# Redesigning a nanobody against a YdeI/OmpD-associated family protein

The target is a YdeI/OmpD-associated family protein from an unclassified Chryseobacterium.

Target sequence: GVTLKKAAPTKTEIAVPDEFQNVLDLNKKALDIFQNASPSFRKEYINWIMEAKTETTRNKRMEQAIEWISEGKGRNWKYEKKK

Starting nanobody, numbered sequentially like the target: EVQLQASGGGLVQAGGSLRLSCAASGRISSNAPIAWFRQAPGKEREFVTAILWSDGFTSYTDSVKGRFTISRDNAKNTVYLEMNSLKPEDTAVYYCATSRDGKRVTVSELLGYGYWGQGTQVTVSS

A model of the two together, with the target as the first chain:
Amino acid sequence: GVTLKKAAPTKTEIAVPDEFQNVLDLNKKALDIFQNASPSFRKEYINWIMEAKTETTRNKRMEQAIEWISEGKGRNWKYEKKK
Amino acid sequence: EVQLQASGGGLVQAGGSLRLSCAASGRISSNAPIAWFRQAPGKEREFVTAILWSDGFTSYTDSVKGRFTISRDNAKNTVYLEMNSLKPEDTAVYYCATSRDGKRVTVSELLGYGYWGQGTQVTVSS
């Protein structure tokens, strides 16, 4: 039989939208960092991109995401303070 | 099924410019990359640049950033590569390639590109 549910079903709670996956695939450094990052790191970027109300804004967010991810920065890195 | 034809190669002096074309017959998947690779004699084929067919997002290998520009014309089913400030190191046969419909590829990996054009020779004299 199938094992009982014993862990949260989500290592990555939100699937990466195809359009963002395609952009990540163009940028190996960003892709590698994104894949190895925490689920919350990935979820924050995905949510931010998908909240865009226009295609123009969504595309700008994807460009910005690639740049920040390549530097190892979370979506809110600019507003985060060191403890 | 897609057939690709690269053209526009030639001989230029260092510092010169060329424009390559990659014309497709058949439908290119909306989420597919169209990529340029190049191969110098005796060397492995290497990634140069790519564009996503539907979104227009681009990627460039570091050695061509600022010198090469990839673009697309969806109505003509064609991708262009504008090559400026050419160097002897750019000498190679240039190939264009794309993936099958729905097939995901990592842009720098040759393995995932299912459709390849015949190459066009670019020669940059010093």

Both the structures and the outcomes described here were computed by a structure prediction model; none of them was measured in an assay.

## 1. L52T/D55R/R104F

The first mutant changed two residues in CDR2, Leu52 and Asp55, and one in CDR3, Arg104. The parent, here the starting nanobody, could not be placed on the target with confidence, so there were no reliable contacts to assign to the old side chains. The combination was predicted to be deleterious, and the parent was kept. The mutant had no trustworthy pose either, so the contacts do not explain the drop. The replacements removed a greasy side chain at 52 and reversed the charge at 55, but their effects cannot be separated.

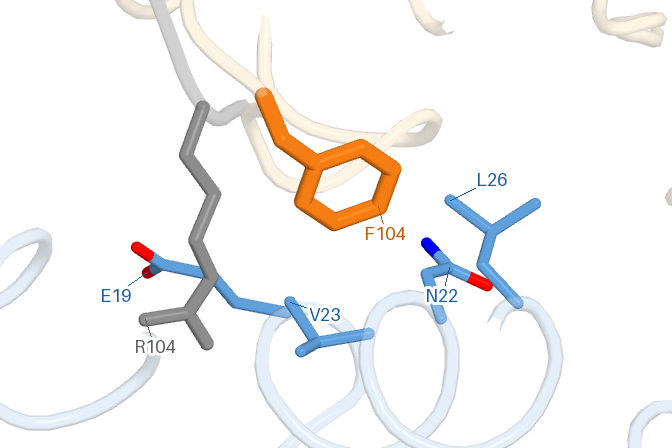
R104F in close-up, with the old binder laid onto the new pose: old side chain gray, new one orange, and target residues Glu19, Asn22, Val23 and Leu26 blue. In every panel, a dashed line is a polar contact in that particular model; a bond that most other predictions lack is treated as absent in the text.

## 2. N31D/G114A

This mutant, again built on the starting nanobody, gave CDR1 a negative charge at position 31 and added a methyl group at position 114 in CDR3. What Asn31 and Gly114 touched in the parent was still unknown. The calculation disfavored the pair, and neither replacement was carried forward. With no dependable pose before or after, there is no structural basis for blaming one over the other.

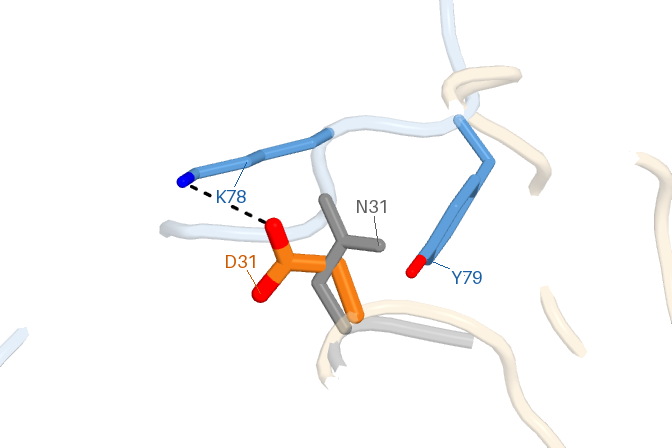
N31D in close-up, with the old binder laid onto the new pose and target residues Lys78 and Tyr79 drawn.

## 3. D55N/F57M

Both replacements fell in CDR2: Asp55 lost its charge but kept nearly the same size, and the aromatic Phe57 became a flexible, unbranched Met. The parent still offered no reliable contacts for either. The mutant was predicted to bind more tightly, and it became the new parent. It could also be placed with confidence. Met57 lay against the target's Val23, Asn59, Met62 and Glu63, while Asn55 sat at the margin, near Glu19, Val23, Asn59 and Met62. Removing a negative charge close to the target's Glu19 probably helped, though the pair was never split.

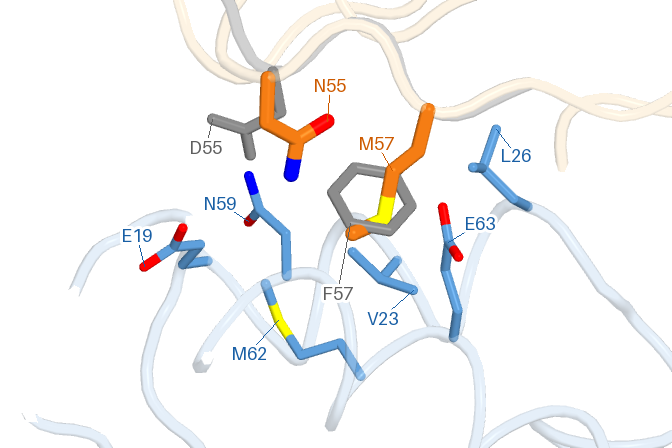
F57M and D55N in close-up, with target residues Glu19, Val23, Leu26, Asn59, Met62 and Glu63 drawn.

## 4. N55E/T106S

In the parent, the binder's Asn55 made only light contact with the target's Glu19, Val23, Asn59 and Met62, and Thr106 in CDR3 rested on Lys28. The mutant put a negative charge at 55 and trimmed a methyl group from 106. The modelled interaction became much weaker, the confident placement was lost, and the parent stood. A glutamate facing the target's Glu19 would be expected to meet repulsion, which may account for part of the loss; the smaller change at 106 cannot be excluded.

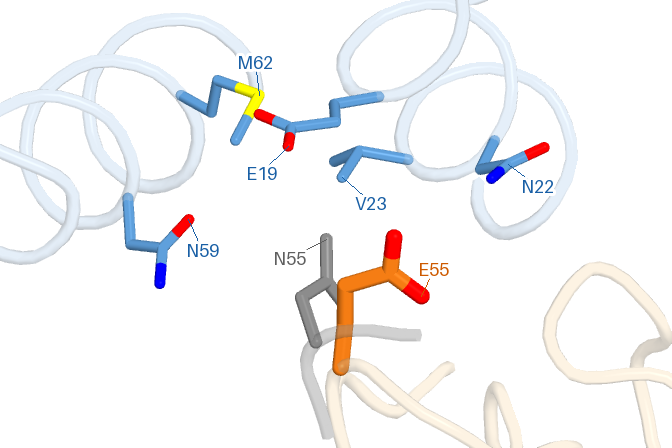
N55E in close-up, with target residues Glu19, Asn22, Val23, Asn59 and Met62 drawn.

## 5. N55H/R104L/E109Q

Two of these positions carried charge pairs in the parent. The binder's Arg104 formed a salt bridge with the target's Asp25 and also lay on Gln21, while Glu109 formed one with Lys28. Asn55 kept its light contacts around Glu19. The replacements were strongly disfavored by the calculation, and the parent was retained. No reliable pose remained. Neither Leu104 nor Gln109 carries a charge, so both salt bridges became impossible, a likely contributor to the fall, although His55 changed at the same time.

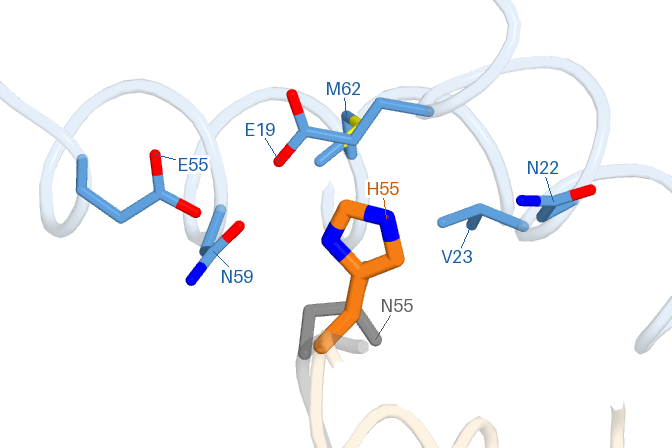
N55H in close-up, with the mutant laid onto the parent's pose and target residues Glu19, Asn22, Val23, Glu55, Asn59 and Met62 drawn.

## 6. N31Q/L52W/T106E

The binder's Asn31 hydrogen-bonded to the target's Asn22, Leu52 nestled among Asn22, Val23 and Leu26, and Thr106 covered Lys28. The mutant lengthened the first, greatly enlarged the second and made the third acidic. It was predicted to be severely damaging, so the parent did not change. The interface could no longer be modelled with confidence. Trp is much bulkier than Leu and may not fit where Leu52 sat. An acid near Lys28 might have looked attractive on charge alone, but it did not rescue this combination.

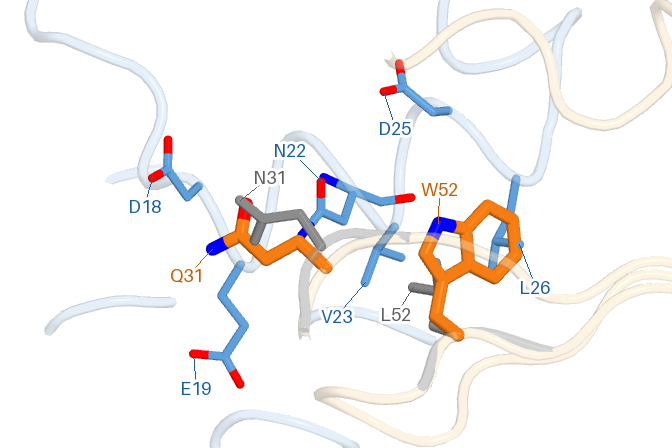
L52W and N31Q in close-up, with the mutant laid onto the parent's pose and target residues Asp18, Glu19, Asn22, Val23, Asp25 and Leu26 drawn.

## 7. N55Q/S59T/R104V

Here Asn55 gained one methylene, Ser59 gained a methyl group, and Arg104 was exchanged for a small nonpolar residue. In the parent, the side chain of Ser59 hydrogen-bonded to the backbone of the target's Leu26 and rested on that residue, while Arg104 held Asp25 through its salt bridge. The mutant was predicted to bind far more weakly, and the parent was kept. Its pose was not dependable. Val cannot pair with Asp25, which is the plainest likely cause, but the two subtler changes may also have contributed.

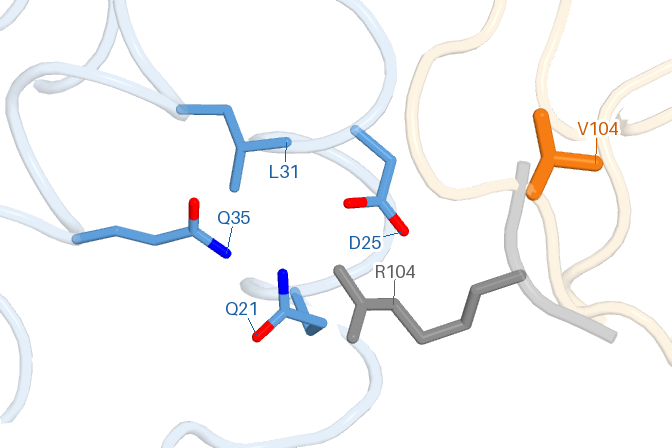
R104V in close-up, with the mutant laid onto the parent's pose and target residues Gln21, Asp25, Leu31 and Gln35 drawn.

## 8. L52Y/V105A

Leu52 again changed to an aromatic residue, this time one with a hydroxyl group, and Val105 in CDR3 was cut back to Ala. In the parent, Leu52 filled the space beside the target's Asn22, Val23 and Leu26, whereas Val105 only grazed Asp25. The calculation came out heavily against the mutant, leaving the parent in place and no confident arrangement to inspect. Since Val105 had little contact to lose, the larger, more polar Tyr52 is the likelier source of trouble, though this was not isolated.

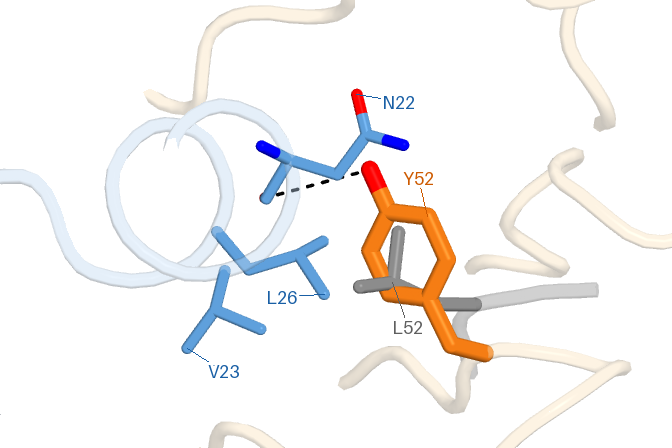
L52Y in close-up, with target residues Asn22, Val23 and Leu26 drawn.

## 9. T58I/S59P/V107Y

The parent's Thr58 brushed the target's Leu26, and the neighboring Ser59 hydrogen-bonded to that residue's backbone. In CDR3, Val107 lay on Leu26 and made a backbone-to-backbone hydrogen bond with Asp25. All three binder residues were replaced together. The result was predicted to be strongly deleterious, and the parent carried on. The mutant lost its reliable pose. Pro has no side-chain hydroxyl, so the hydrogen bond made by Ser59 could not survive; the much larger Tyr107 may have added to the problem.

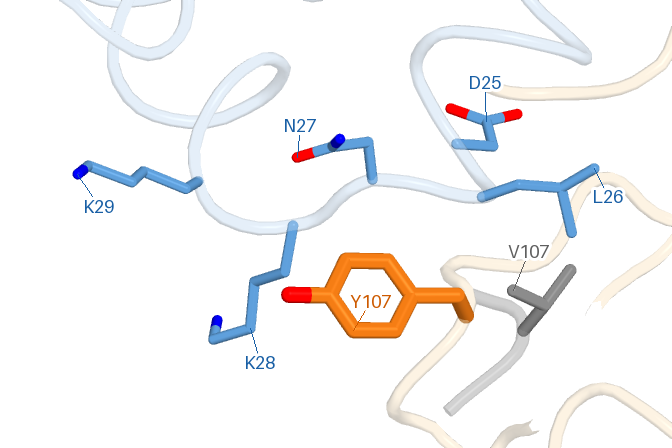
V107Y in close-up, with target residues Asp25, Leu26, Asn27, Lys28 and Lys29 drawn.

## 10. N31D/D101P/T106I

N31D returned here in different company. The parent's Asn31 hydrogen-bonded to the target's Asn22, Asp101 had no lasting contact with the target, and Thr106 sat over Lys28. The mutant was predicted to bind much more tightly, and all three replacements entered the new parent. Ile106 still covered Lys28 but now reached Leu31 as well. Asp31, by contrast, kept only a slight contact with Asn22, and Pro101 stayed clear of the target. The added nonpolar contact at Leu31 is the most visible likely gain, although any effect of the other two replacements remains unresolved.

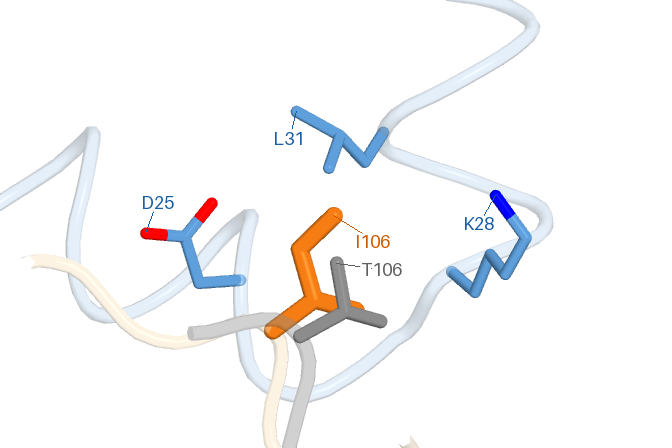
T106I in close-up, with target residues Asp25, Lys28 and Leu31 drawn.

## 11. L52Y/M57I

This mutant tested two CDR2 residues that lay on the target's nonpolar surface. Leu52 contacted Asn22, Val23 and Leu26; Met57 covered Val23, Asn59, Met62 and Glu63. The pair was predicted to be highly damaging, the parent was unchanged, and the confident pose disappeared. Ile is nonpolar like Met but shorter and branched, so it may not cover the same surface. Tyr52 had also appeared in an earlier losing combination, and the two effects cannot be told apart.

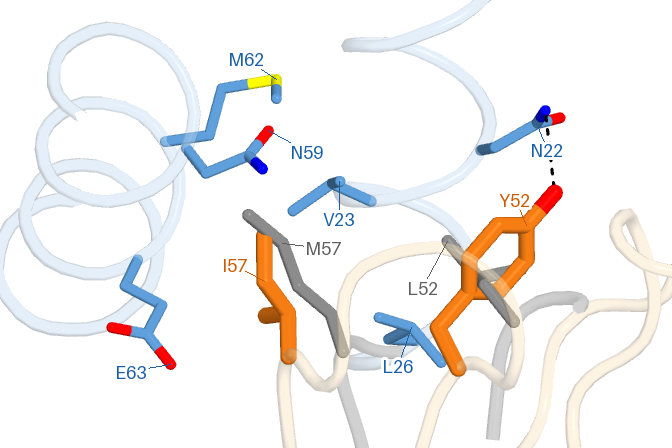
M57I and L52Y in close-up, with target residues Asn22, Val23, Leu26, Asn59, Met62 and Glu63 drawn.

## 12. D31Y/L52I/I106Y

The parent's Asp31 touched the target's Asn22 lightly, Leu52 sat against Asn22, Val23 and Leu26, and Ile106 spanned Lys28 and Leu31. The replacements enlarged positions 31 and 106 and changed only the branching at 52. The modelled interaction weakened sharply, so the parent remained. No dependable contacts could be assigned to the new residues. Tyr106 is bulkier and more polar than Ile and may suit the surface near Leu31 less well, but the contacts cannot show which replacement did the harm.

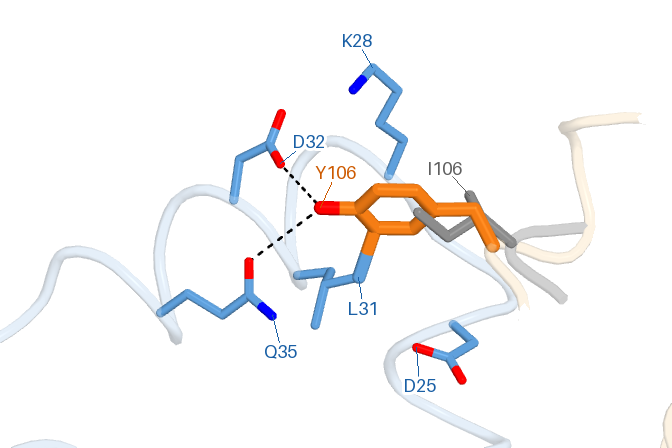
I106Y in close-up, with target residues Asp25, Lys28, Leu31, Asp32 and Gln35 drawn.

## 13. T58E/E109S

Thr58 had only marginal contact with the target's Leu26, while Glu109 formed a salt bridge with Lys28. The mutant introduced an acid at the first position and removed one at the second. It was predicted to bind far more weakly, and the parent was retained. Glu58 still just grazed Leu26, and Ser109 had no stable contact with the target. The lost charge pair with Lys28 probably contributed, but an effect of the new charge at 58 is also possible.

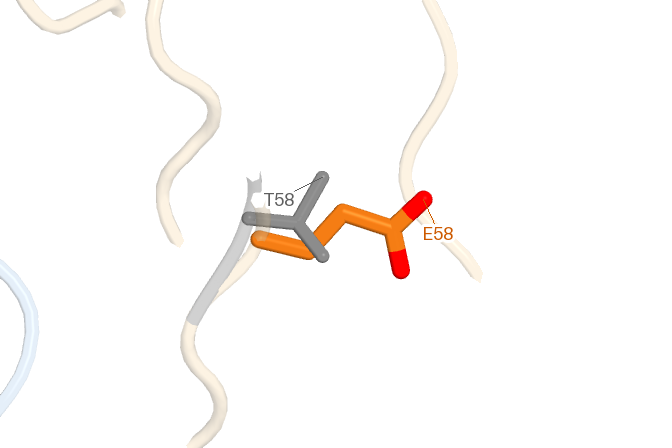
T58E in close-up, with no target residue near enough to be drawn.

## 14. D31G/R104F/I106T

In the parent, Asp31 lay lightly by the target's Asn22, Arg104 paired with Asp25 and covered Gln21, and Ile106 rested on Lys28 and Leu31. The mutant stripped the side chain from 31, swapped a charge for an aromatic ring at 104 and restored Thr at 106. The calculation strongly disfavored it, and the parent held. The pose was no longer reliable. Thr106 had been present in an earlier, confidently placed parent, so the missing Arg104 salt bridge looks the more likely cause of that loss.

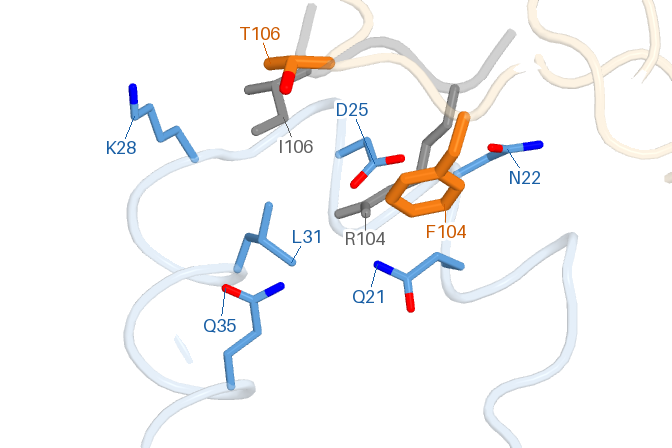
R104F and I106T in close-up, with target residues Gln21, Asn22, Asp25, Lys28, Leu31 and Gln35 drawn.

## 15. P33Q/S99N/S108G

None of these residues did much at the parent's interface: Pro33 in CDR1 and Ser99 in CDR3 had no stable contact with the target, and Ser108 only skimmed Lys28. The mutant was predicted to be advantageous, and its three replacements were carried into the new parent. Gln33 now lay against the target's Leu26. Asn99 and Gly108 made no lasting contact, and the unchanged Glu109 lost its salt bridge with Lys28. The longer Gln33 side chain may have helped by covering Leu26, but the contacts do not settle how the other two changes contributed.

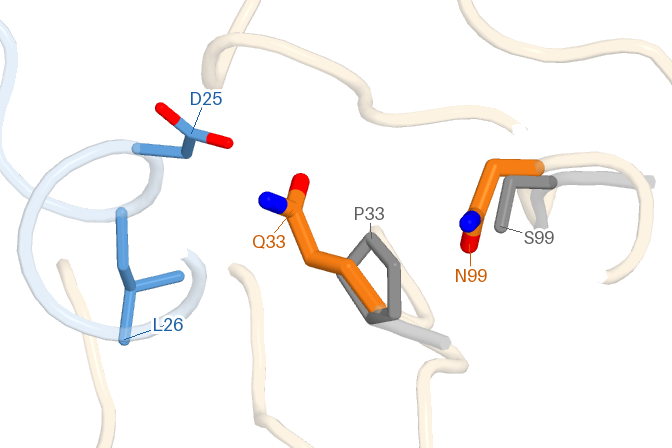
P33Q and S99N in close-up, with target residues Asp25 and Leu26 drawn.

## 16. D31E/V105L/I106L

These were conservative exchanges. Asp31 and Val105 had slight contacts with the target's Asn22 and Asp25, respectively, while Ile106 covered Lys28 and Leu31. The mutant was predicted to bind more weakly, and the parent was kept. Glu31 and Leu105 preserved the old light contacts, and Arg104 settled more closely on Asp25. Leu106, however, moved to Asp25 and gave up both Lys28 and Leu31. Losing the nonpolar contact with Leu31 is a reasonable explanation, though not an isolated one.

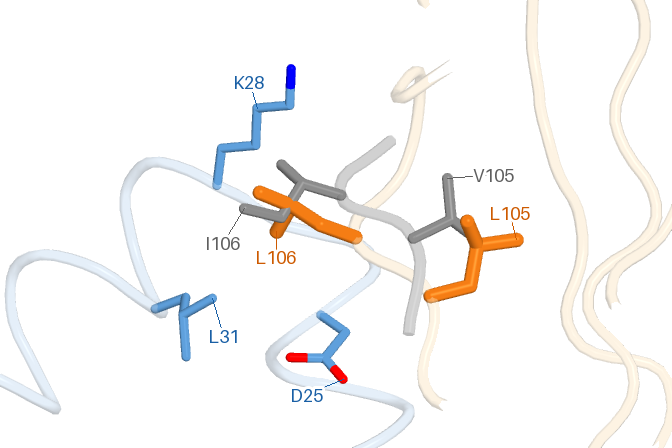
I106L and V105L in close-up, with target residues Asp25, Lys28 and Leu31 drawn.

## 17. S30V/S59M/R104N

Ser30 in CDR1 had no stable contact in the parent. Ser59 hydrogen-bonded to the backbone of the target's Leu26, and Arg104 held Asp25 in a salt bridge. The mutant was predicted to be severely deleterious, and the parent stayed as it was. Its placement could not be trusted. Met59 cannot make the serine's side-chain hydrogen bond and Asn104 has no charge to pair with Asp25, so the loss of both interactions likely mattered.

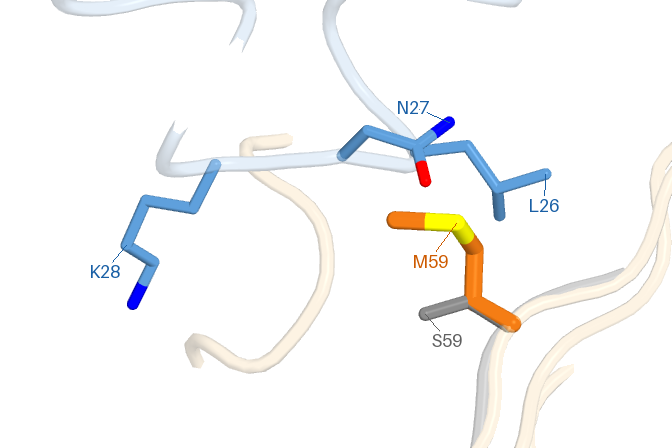
S59M in close-up, with the mutant laid onto the parent's pose and target residues Leu26, Asn27 and Lys28 drawn.

## The best design

The best design was the P33Q/S99N/S108G mutant, which also carried D55N/F57M and N31D/D101P/T106I. It was predicted to bind far more tightly than the starting nanobody, and its modelled interface was confident.

Final sequence: EVQLQASGGGLVQAGGSLRLSCAASGRISSDAQIAWFRQAPGKEREFVTAILWSNGMTSYTDSVKGRFTISRDNAKNTVYLEMNSLKPEDTAVYYCATNRPGKRVIVGELLGYGYWGQGTQVTVSS

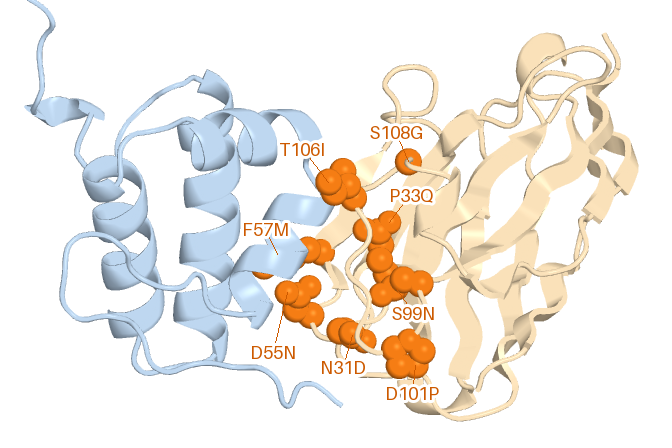
The whole final complex, with the target pale blue, the binder pale orange and the side chains that differ from the start shown as orange spheres.

## What this target wants from a binder

The predictions favor a binder that covers the nonpolar surface around the target's Val23, Leu26, Leu31 and Met62 while respecting the charges beside it. In CDR2, Leu52 and Met57 do much of this work. Every replacement of Leu52 lost, including the similarly sized Ile, so shape may matter as well as greasiness; each was tested alongside other changes. At 57, Met appeared in the winning pair, and Ile in a losing one.

Position 55 favors a small, uncharged Asn. Acidic, basic and longer amide side chains there all appeared in losing mutants. Ser59 is best left alone: Thr, Pro and Met each fell in losing company, and Ser supplies a hydrogen bond to the backbone of Leu26.

In CDR3, Arg104 should keep its positive charge to pair with Asp25; every uncharged replacement was in a disfavored mutant. Position 106 favors Ile, which reaches both Lys28 and Leu31, while Val107 is worth keeping for its contacts with Asp25 and Leu26. The Glu109 salt bridge with Lys28 looks useful but not essential, since the best design lacks it. In CDR1, Gln33 is a promising way to cover Leu26.

What to avoid, then, is acid near Glu19, loss of charge opposite Asp25, and bulky aromatics in place of Leu52 or Ile106. Because the replacements were always tested in groups, these are leads for single-change tests, not settled rules.